# Minibinder design against a Burkholderiales cellulose synthase

Target, cellulose synthase from Burkholderiales (possibly a single domain): MLSLRETIVDPTTLEYLGSRLASRQWTGFLGALAREFSDQLPEADLRALMHRVGARFASESALADCQSLDDVQFAMSKIWMAQDWGWVTVHEHDDSLHISHHCSPLSATFGQQASPWMAAFLEGAYQRWFEQLGAGKSLSVKQAGEPDAVGCVEFRLGR

Starting minibinder, 82 residues: GVEEIIEVLEELLEFAEEQGDERGIYHILKAIAYYRERPDESEIVFEEAFFAASLMYEILLEKYPEFAEELDEIYEELEALR

The predicted pose of the binder on its target:
């Protein structure tokens, strides 16, 4: 006998539920804006702009007292979940931090064409947050690889 | 391992469904779908799944504090896996 939960997790159901979270007032406009930017501007310029937008977002978002990486990932994740932008985990690996952003709405909201340069928004946000938490100016957050089908994207904070 | 954490996520999902919490249902389903497709072969994947379940619990508790006893029972199951 098939469990109800197995049928609920199918990709079509996830797409339907995700679409109910996005505002109809904004979805068409944001998609069109992203496509126009993708067509008219170089990707490097778009990434630089999104990085600055992300830094502004992080400056406007307060983090709670953070004494550990667990505190950091909870504080950041609460901000993302409040925006329906997924959540984040942070792990130390050798001389860097691996930042995994889970289940972002990049592709669903802005389209596949824009997803690579929209990811720089997250890059800028994490850069600014870690600077606020005391990371030295010589450290930077860089995207590591492409977003996956579920909207997960990796970054590394290091030299 | 990760399969037991998915079971905890399914309990949180039942709770969100009882509340009619579409946002909670969506986020918990995405977590379940994500971790069902990952091999349970690394400590990092276990830790990430554990964190995802902890996060979903905390968000539901903040939203439905009147159900703290029920939610805390589910969290105790999660803590027992660590």
């Amino acid at each position: 006998m098939l469990s109800l939960r197995e049928t609920i997790v199918d990709p079509t159901t996830l797409e339907y539920l995700g679409s109910r979270l996005a505002s109809r007032q904004w979805t068409g406009f944001l998609g069109a804006l992203a496509r126009e930017f993708s067509d008219q501007l170089p990707e490097a310029d778009l990434r630089a702009l999104m990085h600055r937008v992300g830094a502004r977002f992080a400056s406007e978002s307060a983090l709670a007292d953070c004494q550990s990486l667990d505190d950091v990932q909870f504080a950041m994740s609460k901000i993302w979940m409040a925006q329906d932008w997924g959540w984040v985990t942070v792990h130390e690996h050798d001389d860097s931090l691996h930042i995994s952003h889970h289940c972002s709405p990049l592709s669903a909201t802005f389209g596949q064409q824009a997803s690579p340069w929209m990811a720089a928004f997250l890059e800028g946000a994490y850069q600014r947050w870690f600077e606020q938490l005391g990371a030295g100016k010589s450290l930077s957050v860089k995207q590591a690889g492409e977003p996956d089908a579920v909207g997960c994207v990796e970054f590394r904070l290091g030299r | 391992g990760v399969e037991e954490i998915i079971e905890v996520l399914e309990e949180l999902l039942e709770f969100a469904e009882e509340q009619g919490d579409e946002r909670g249902i969506y986020h918990i389903l995405k977590a379940i779908a994500y971790y069902r497709e990952r091999p349970d072969e690394s400590e990092i994947v276990f830790e990430e799944a554990f964190f995802a379940a902890s996060l979903m619990y905390e968000i539901l508790l903040e939203k439905y504090p009147e159900f703290a006893e029920e939610l805390d029972e589910i969290y105790e199951e999660l803590e027992a896996l660590r």

The binder meets the target mainly through its second and third helices. Helix 2 lies against target L14, L17 and L21 and reaches D84 and W87. Helix 3 covers target F74, S77, K78 and M81 on a helix, and W87, T89 and H91 on a strand. All structures here are computed models, and the binding outcomes are predictions drawn from them, not measurements. Each step modifies the template, meaning the best design so far.

Step 1. The R23F, E47H, S54P variant is predicted to perform far worse than the template, and the model cannot place it reliably. Binder R23, in helix 2, forms a salt bridge with target D84 and a hydrogen bond to the A82 backbone; phenylalanine can make neither. Binder E47 and S54 only graze the target, but proline at 54 may distort helix 3. Either problem could account for the loss.

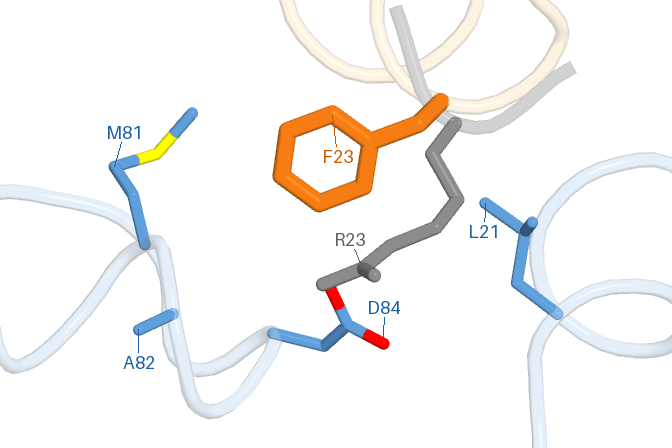
Binder change R23F near target L21, M81, A82 and D84, with the old side chain gray, the new one orange and target residues blue. Here and below, any dashes link polar atoms that lie close in one sampled model; the description keeps to bonds found in a majority of the models.

Step 2. Under F51N, the interface is expected to become far weaker, and no dependable binding position emerges. Binder F51, in helix 3, nestles among target Q73, F74, S77, W87 and T89. Small, polar asparagine probably cannot fill this space between helix and strand as the ring does.

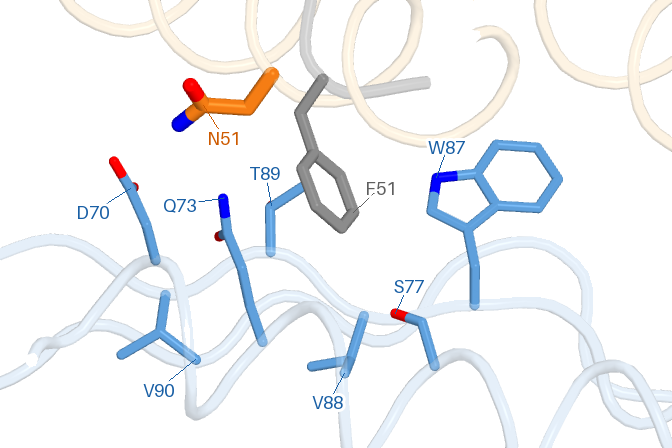
Binder change F51N beside target Q73, S77, W87 and T89.

Step 3. With Y26W, modelled binding holds about steady, and the template keeps tyrosine. In helix 2, either ring rests on target L17, G18 and L21. Tryptophan adds a hydrogen bond to the target L14 backbone without clear benefit, suggesting that nonpolar cover is what counts here.

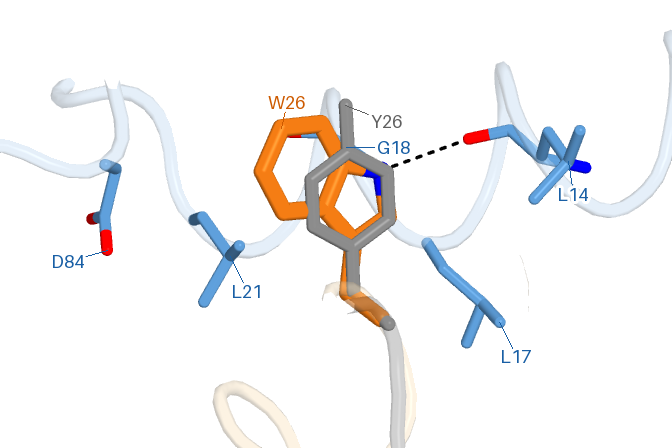
Binder change Y26W beside target L14, L17, G18 and L21.

Step 4. The A31I, Y34H variant is a better predicted binder and becomes the template. Both changes lie in helix 2. Isoleucine keeps alanine's contact with target W87 while offering more nonpolar surface, and position 34 moves from target V150 and C152 to W87 and C103. Elsewhere, binder S54 gains target F74, binder F51 and A52 loosen from target W87, and binder M56 from target M81. Closer packing of helix 2 around W87 may explain the gain, though neither change is tested alone.

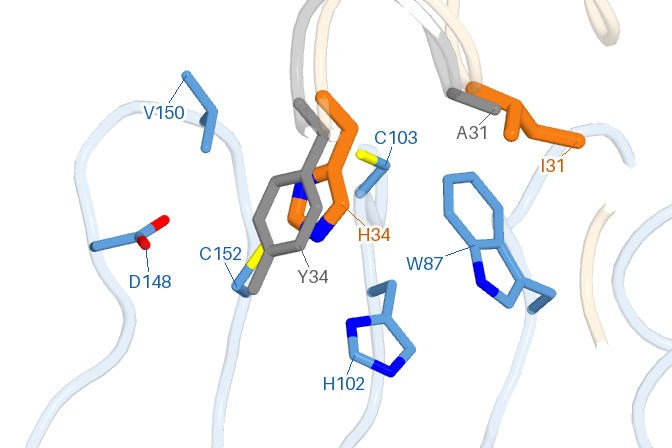
Binder changes Y34H and A31I near target W87, H102, C103, V150 and C152.

Step 5. In the L13W, R23L, A52R variant, predicted recognition of the target is far poorer, with no trustworthy complex. Leucine cannot reproduce the salt bridge from binder R23 to target D84. A52R puts a long, charged side chain near target W87, and L13W adds bulk where helix 1 meets target T7. Any of these could contribute.

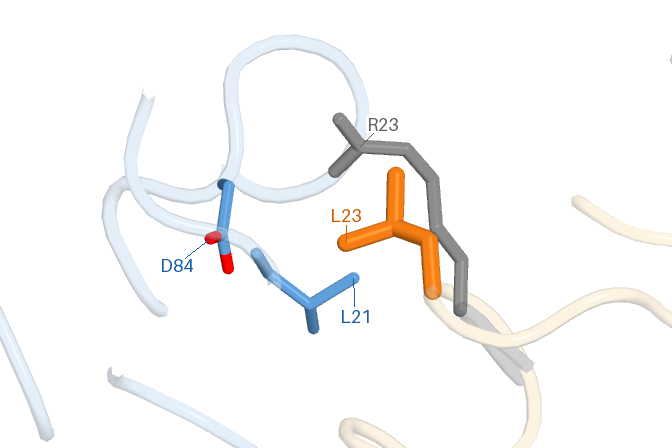
Binder change R23L beside target L21 and D84.

Step 6. The I32M, E48N, L55V variant performs far worse than the template in the model, which leaves its placement uncertain. Binder E48, in helix 3, hydrogen-bonds to target T89 and H91, and the shorter, neutral asparagine may not reach them. Valine is smaller and less suited to a helix than binder L55, which sits against target F74, S77 and W87. I32M also alters a contact with target V9, so the cause is unresolved.

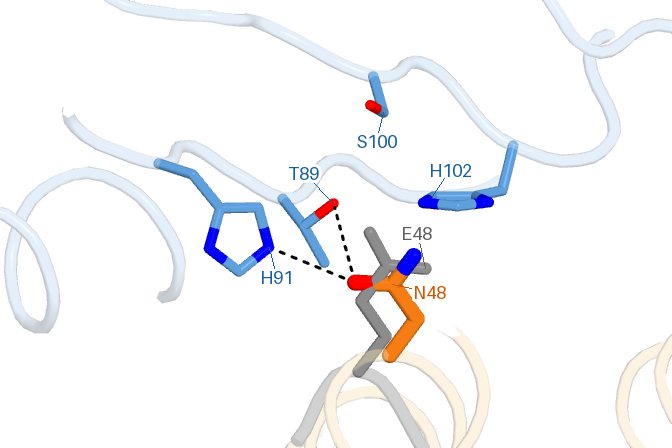
Binder change E48N near target T89, H91, S100 and H102.

Step 7. Under F51I and E58F, the computed interface becomes far weaker. Isoleucine at 51 retains target Q73, F74 and T89 but loses S77. Phenylalanine at 58 stays on target F74 but gives up the salt bridge to K78. Binder E48 also loses its hydrogen bonds to the target strand, and new contacts with target R5 and I8 apparently do not compensate for a poorer fit along helix 3.

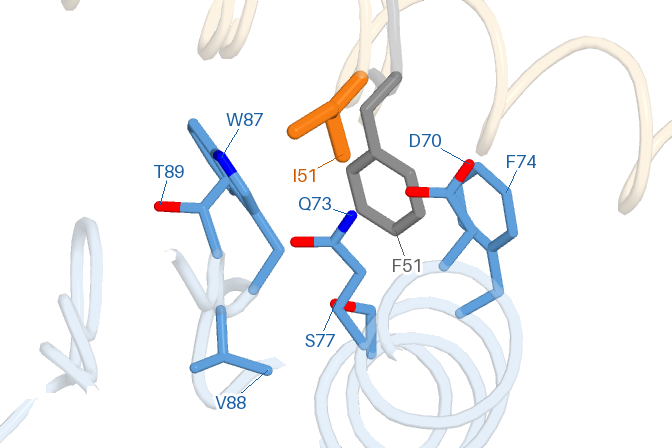
Binder change F51I among target Q73, F74, S77 and T89.

Step 8. With L55W and E62W, predicted binding drops sharply, and the model finds no convincing arrangement. Binder L55 already fits against target F74, S77 and W87, where tryptophan may be too large. Binder E62 only brushes target K78, but replacing it removes a complementary charge. The two effects cannot be separated.

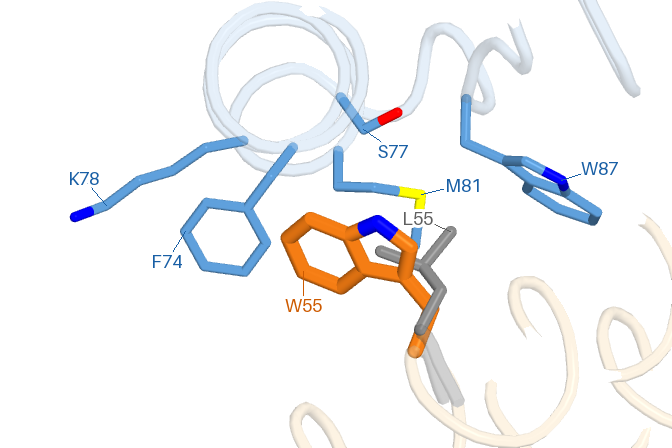
Binder change L55W among target F74, S77, K78, M81 and W87.

Step 9. The R23T, I44S variant is a worse predicted binder than the template. Threonine at 23 loses the salt bridge to target D84 and scarcely reaches L21, while serine at 44, in helix 3, lets go of target H91. Binder K30 now pairs with target D84, but the hydrogen bonds from binder H27 to D84 and from binder E48 to target T89 disappear. The substitute salt bridge seems insufficient to offset these losses.

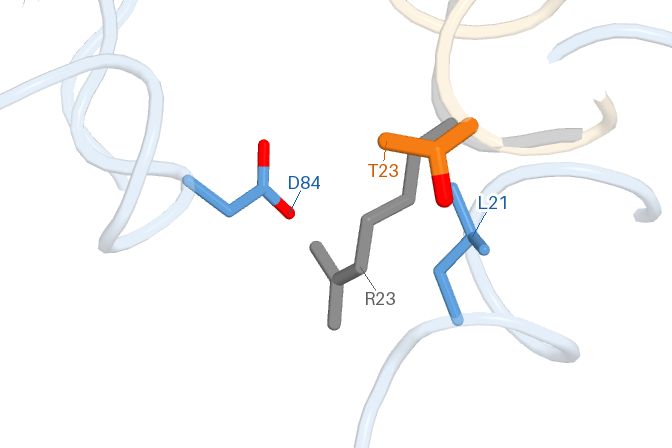
Binder change R23T beside target L21 and D84.

Step 10. In the K30Q variant, modelled recognition of the target is better, and the change enters the template. The helix 2 lysine touches target C103 and hydrogen-bonds to its backbone, whereas glutamine only skims target L14, W87 and C103. Binder L29 also loses target V9, so the contacts do not explain the gain. Possibly a neutral amide costs less to shield from water here than a charge does.

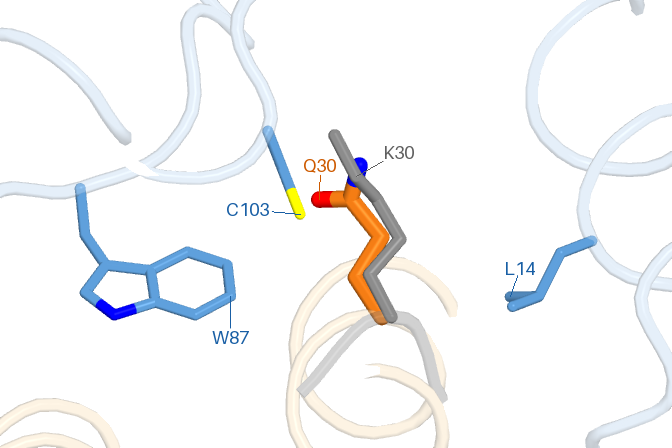
Binder change K30Q near target L14, W87 and C103.

Step 11. The Y35M, E47H, F51S variant is predicted to perform far worse than the template. Serine at 51 trades the ring's broad packing for a hydrogen bond to target Q73. Binder M35 makes no lasting contact, H47 makes only glancing ones, and E48 loses its hydrogen bonds to target T89 and H91. Given step 2, the missing ring is the likeliest cause.

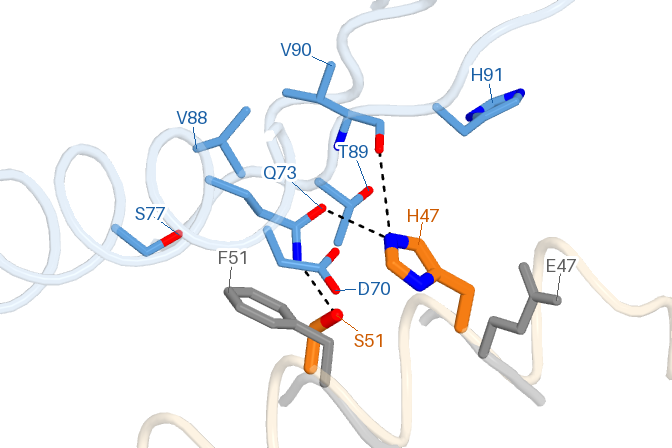
Binder changes F51S and E47H near target D70, Q73, S77, T89 and H91.

Step 12. Under I31W, the interface is expected to become far weaker. Tryptophan still meets target W87, but binder R23 loses its hydrogen bonds to the backbone of target M81 and A82, and binder I32 leaves target V9. The large ring may push helix 2 out of position in a way that alanine and isoleucine do not.

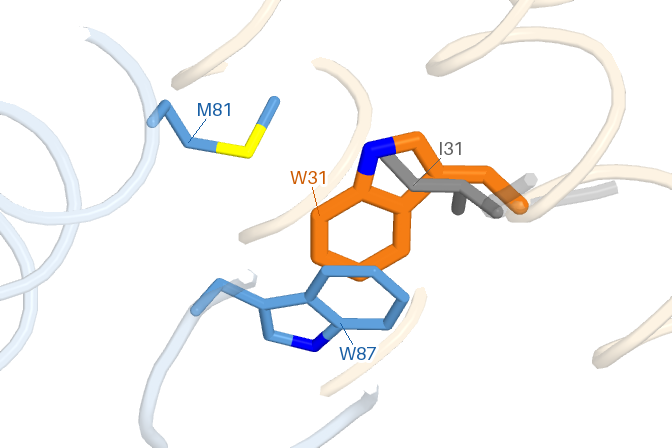
Binder change I31W beside target M81 and W87.

Step 13. With E11A, E14A and Y26L, computed binding rises, and all three changes join the template. Position 26 shifts from target L17, G18 and L21 to R20 and L21. Binder H27, L29 and Q30 gain packing against target L21, L17 and W87 respectively, although binder I32 and L55 lose target V9 and M81. The smaller leucine may let helix 2 settle more closely. Binder positions 11 and 14, in helix 1, have no consistent target contact, but alanine could help indirectly by favoring the helix.

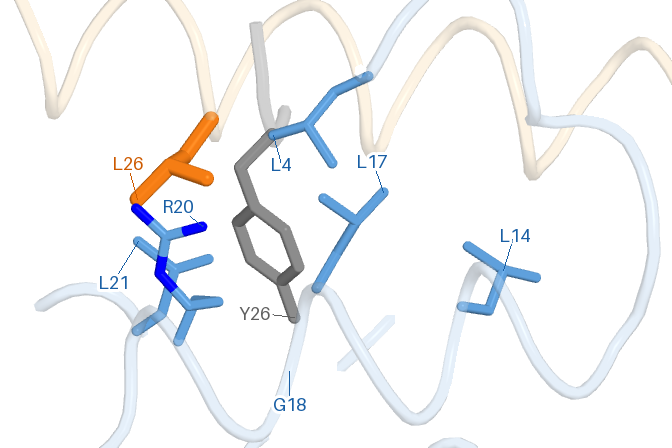
Binder change Y26L near target L17, G18, R20 and L21.

Step 14. The H27F, L29E, E47R variant is a far worse predicted binder than the template. Phenylalanine at 27 keeps histidine's packing against target L21 and M81 but cannot hydrogen-bond to D84. Glutamate at 29 loses target L4 and R5 and sets a charge against nonpolar L17. Binder R23 also loses its bond to the target A82 backbone. Position 47 remains peripheral, so the helix 2 changes are the likelier causes.

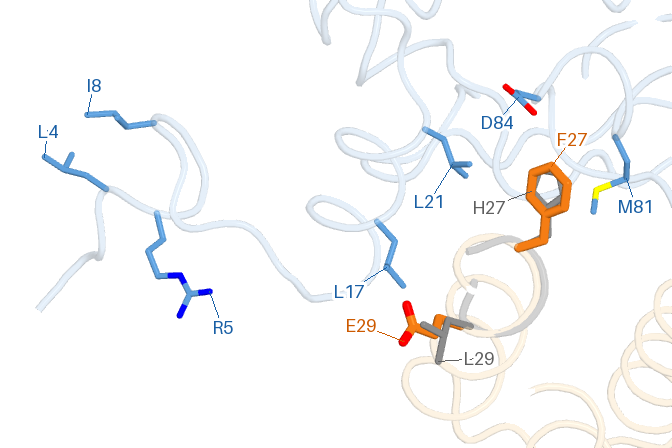
Binder changes H27F and L29E near target L4, R5, L17, L21, M81 and D84.

Step 15. In the H27N, L29I, H34Y variant, predicted recognition of the target is poorer. Asparagine at 27 retains target M81 but loses L21 and the hydrogen bond to D84. Isoleucine at 29 loses target R5, and binder L26 slips off target R20. Tyrosine at 34 keeps histidine's contacts with target W87 and H102 and adds L14, C103 and C152, so the harm may lie mainly at positions 27 and 29.

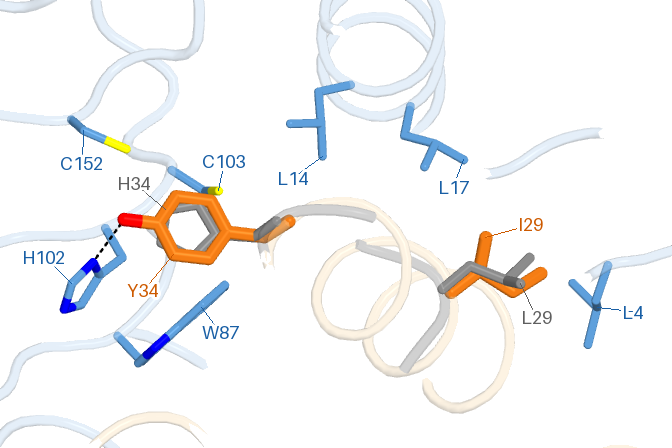
Binder changes H34Y and L29I near target L4, L14, L17, W87, H102 and C103.

The best design is the template from step 13, carrying E11A, E14A, Y26L, K30Q, A31I and Y34H. It is predicted to bind far better than the starting design, and its interface is modelled with confidence.

Final sequence: GVEEIIEVLEALLAFAEEQGDERGILHILQIIAHYRERPDESEIVFEEAFFAASLMYEILLEKYPEFAEELDEIYEELEALR

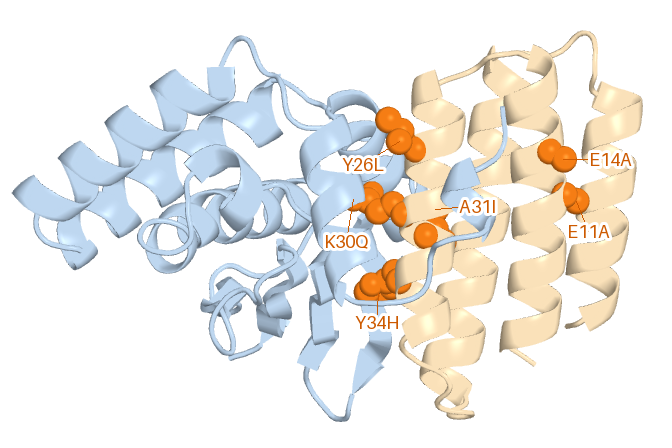
The whole final complex, with the target pale blue, the binder pale orange and side chains that differ from the start as orange spheres.

On binder helix 3, the predictions favor a nonpolar center flanked by acidic residues. The clearest evidence is for F51, whose ring lies against target Q73, F74, S77 and T89. Binder L55 adds medium-sized packing nearby, E48 hydrogen-bonds to target T89 and H91, and binder E58 and E62 pair with target K78. Support for these four comes only from combined changes.

On helix 2, the predictions favor R23 and H27 as polar partners for target D84, although neither is changed alone. They also favor neutral glutamine over lysine at 30 and a compact nonpolar residue at 31 against target W87. The best design has leucines at 26 and 29 over target L21 and L17, and histidine at 34 bonded to target H102, though position 26 also tolerates aromatic rings.

The predictions argue most directly against a small polar residue at binder position 51 and tryptophan at 31. Less directly, they argue against proline within helix 3, extra bulk at 55, charges against nonpolar patches, and removing the partners of target D84, K78, T89 or H91.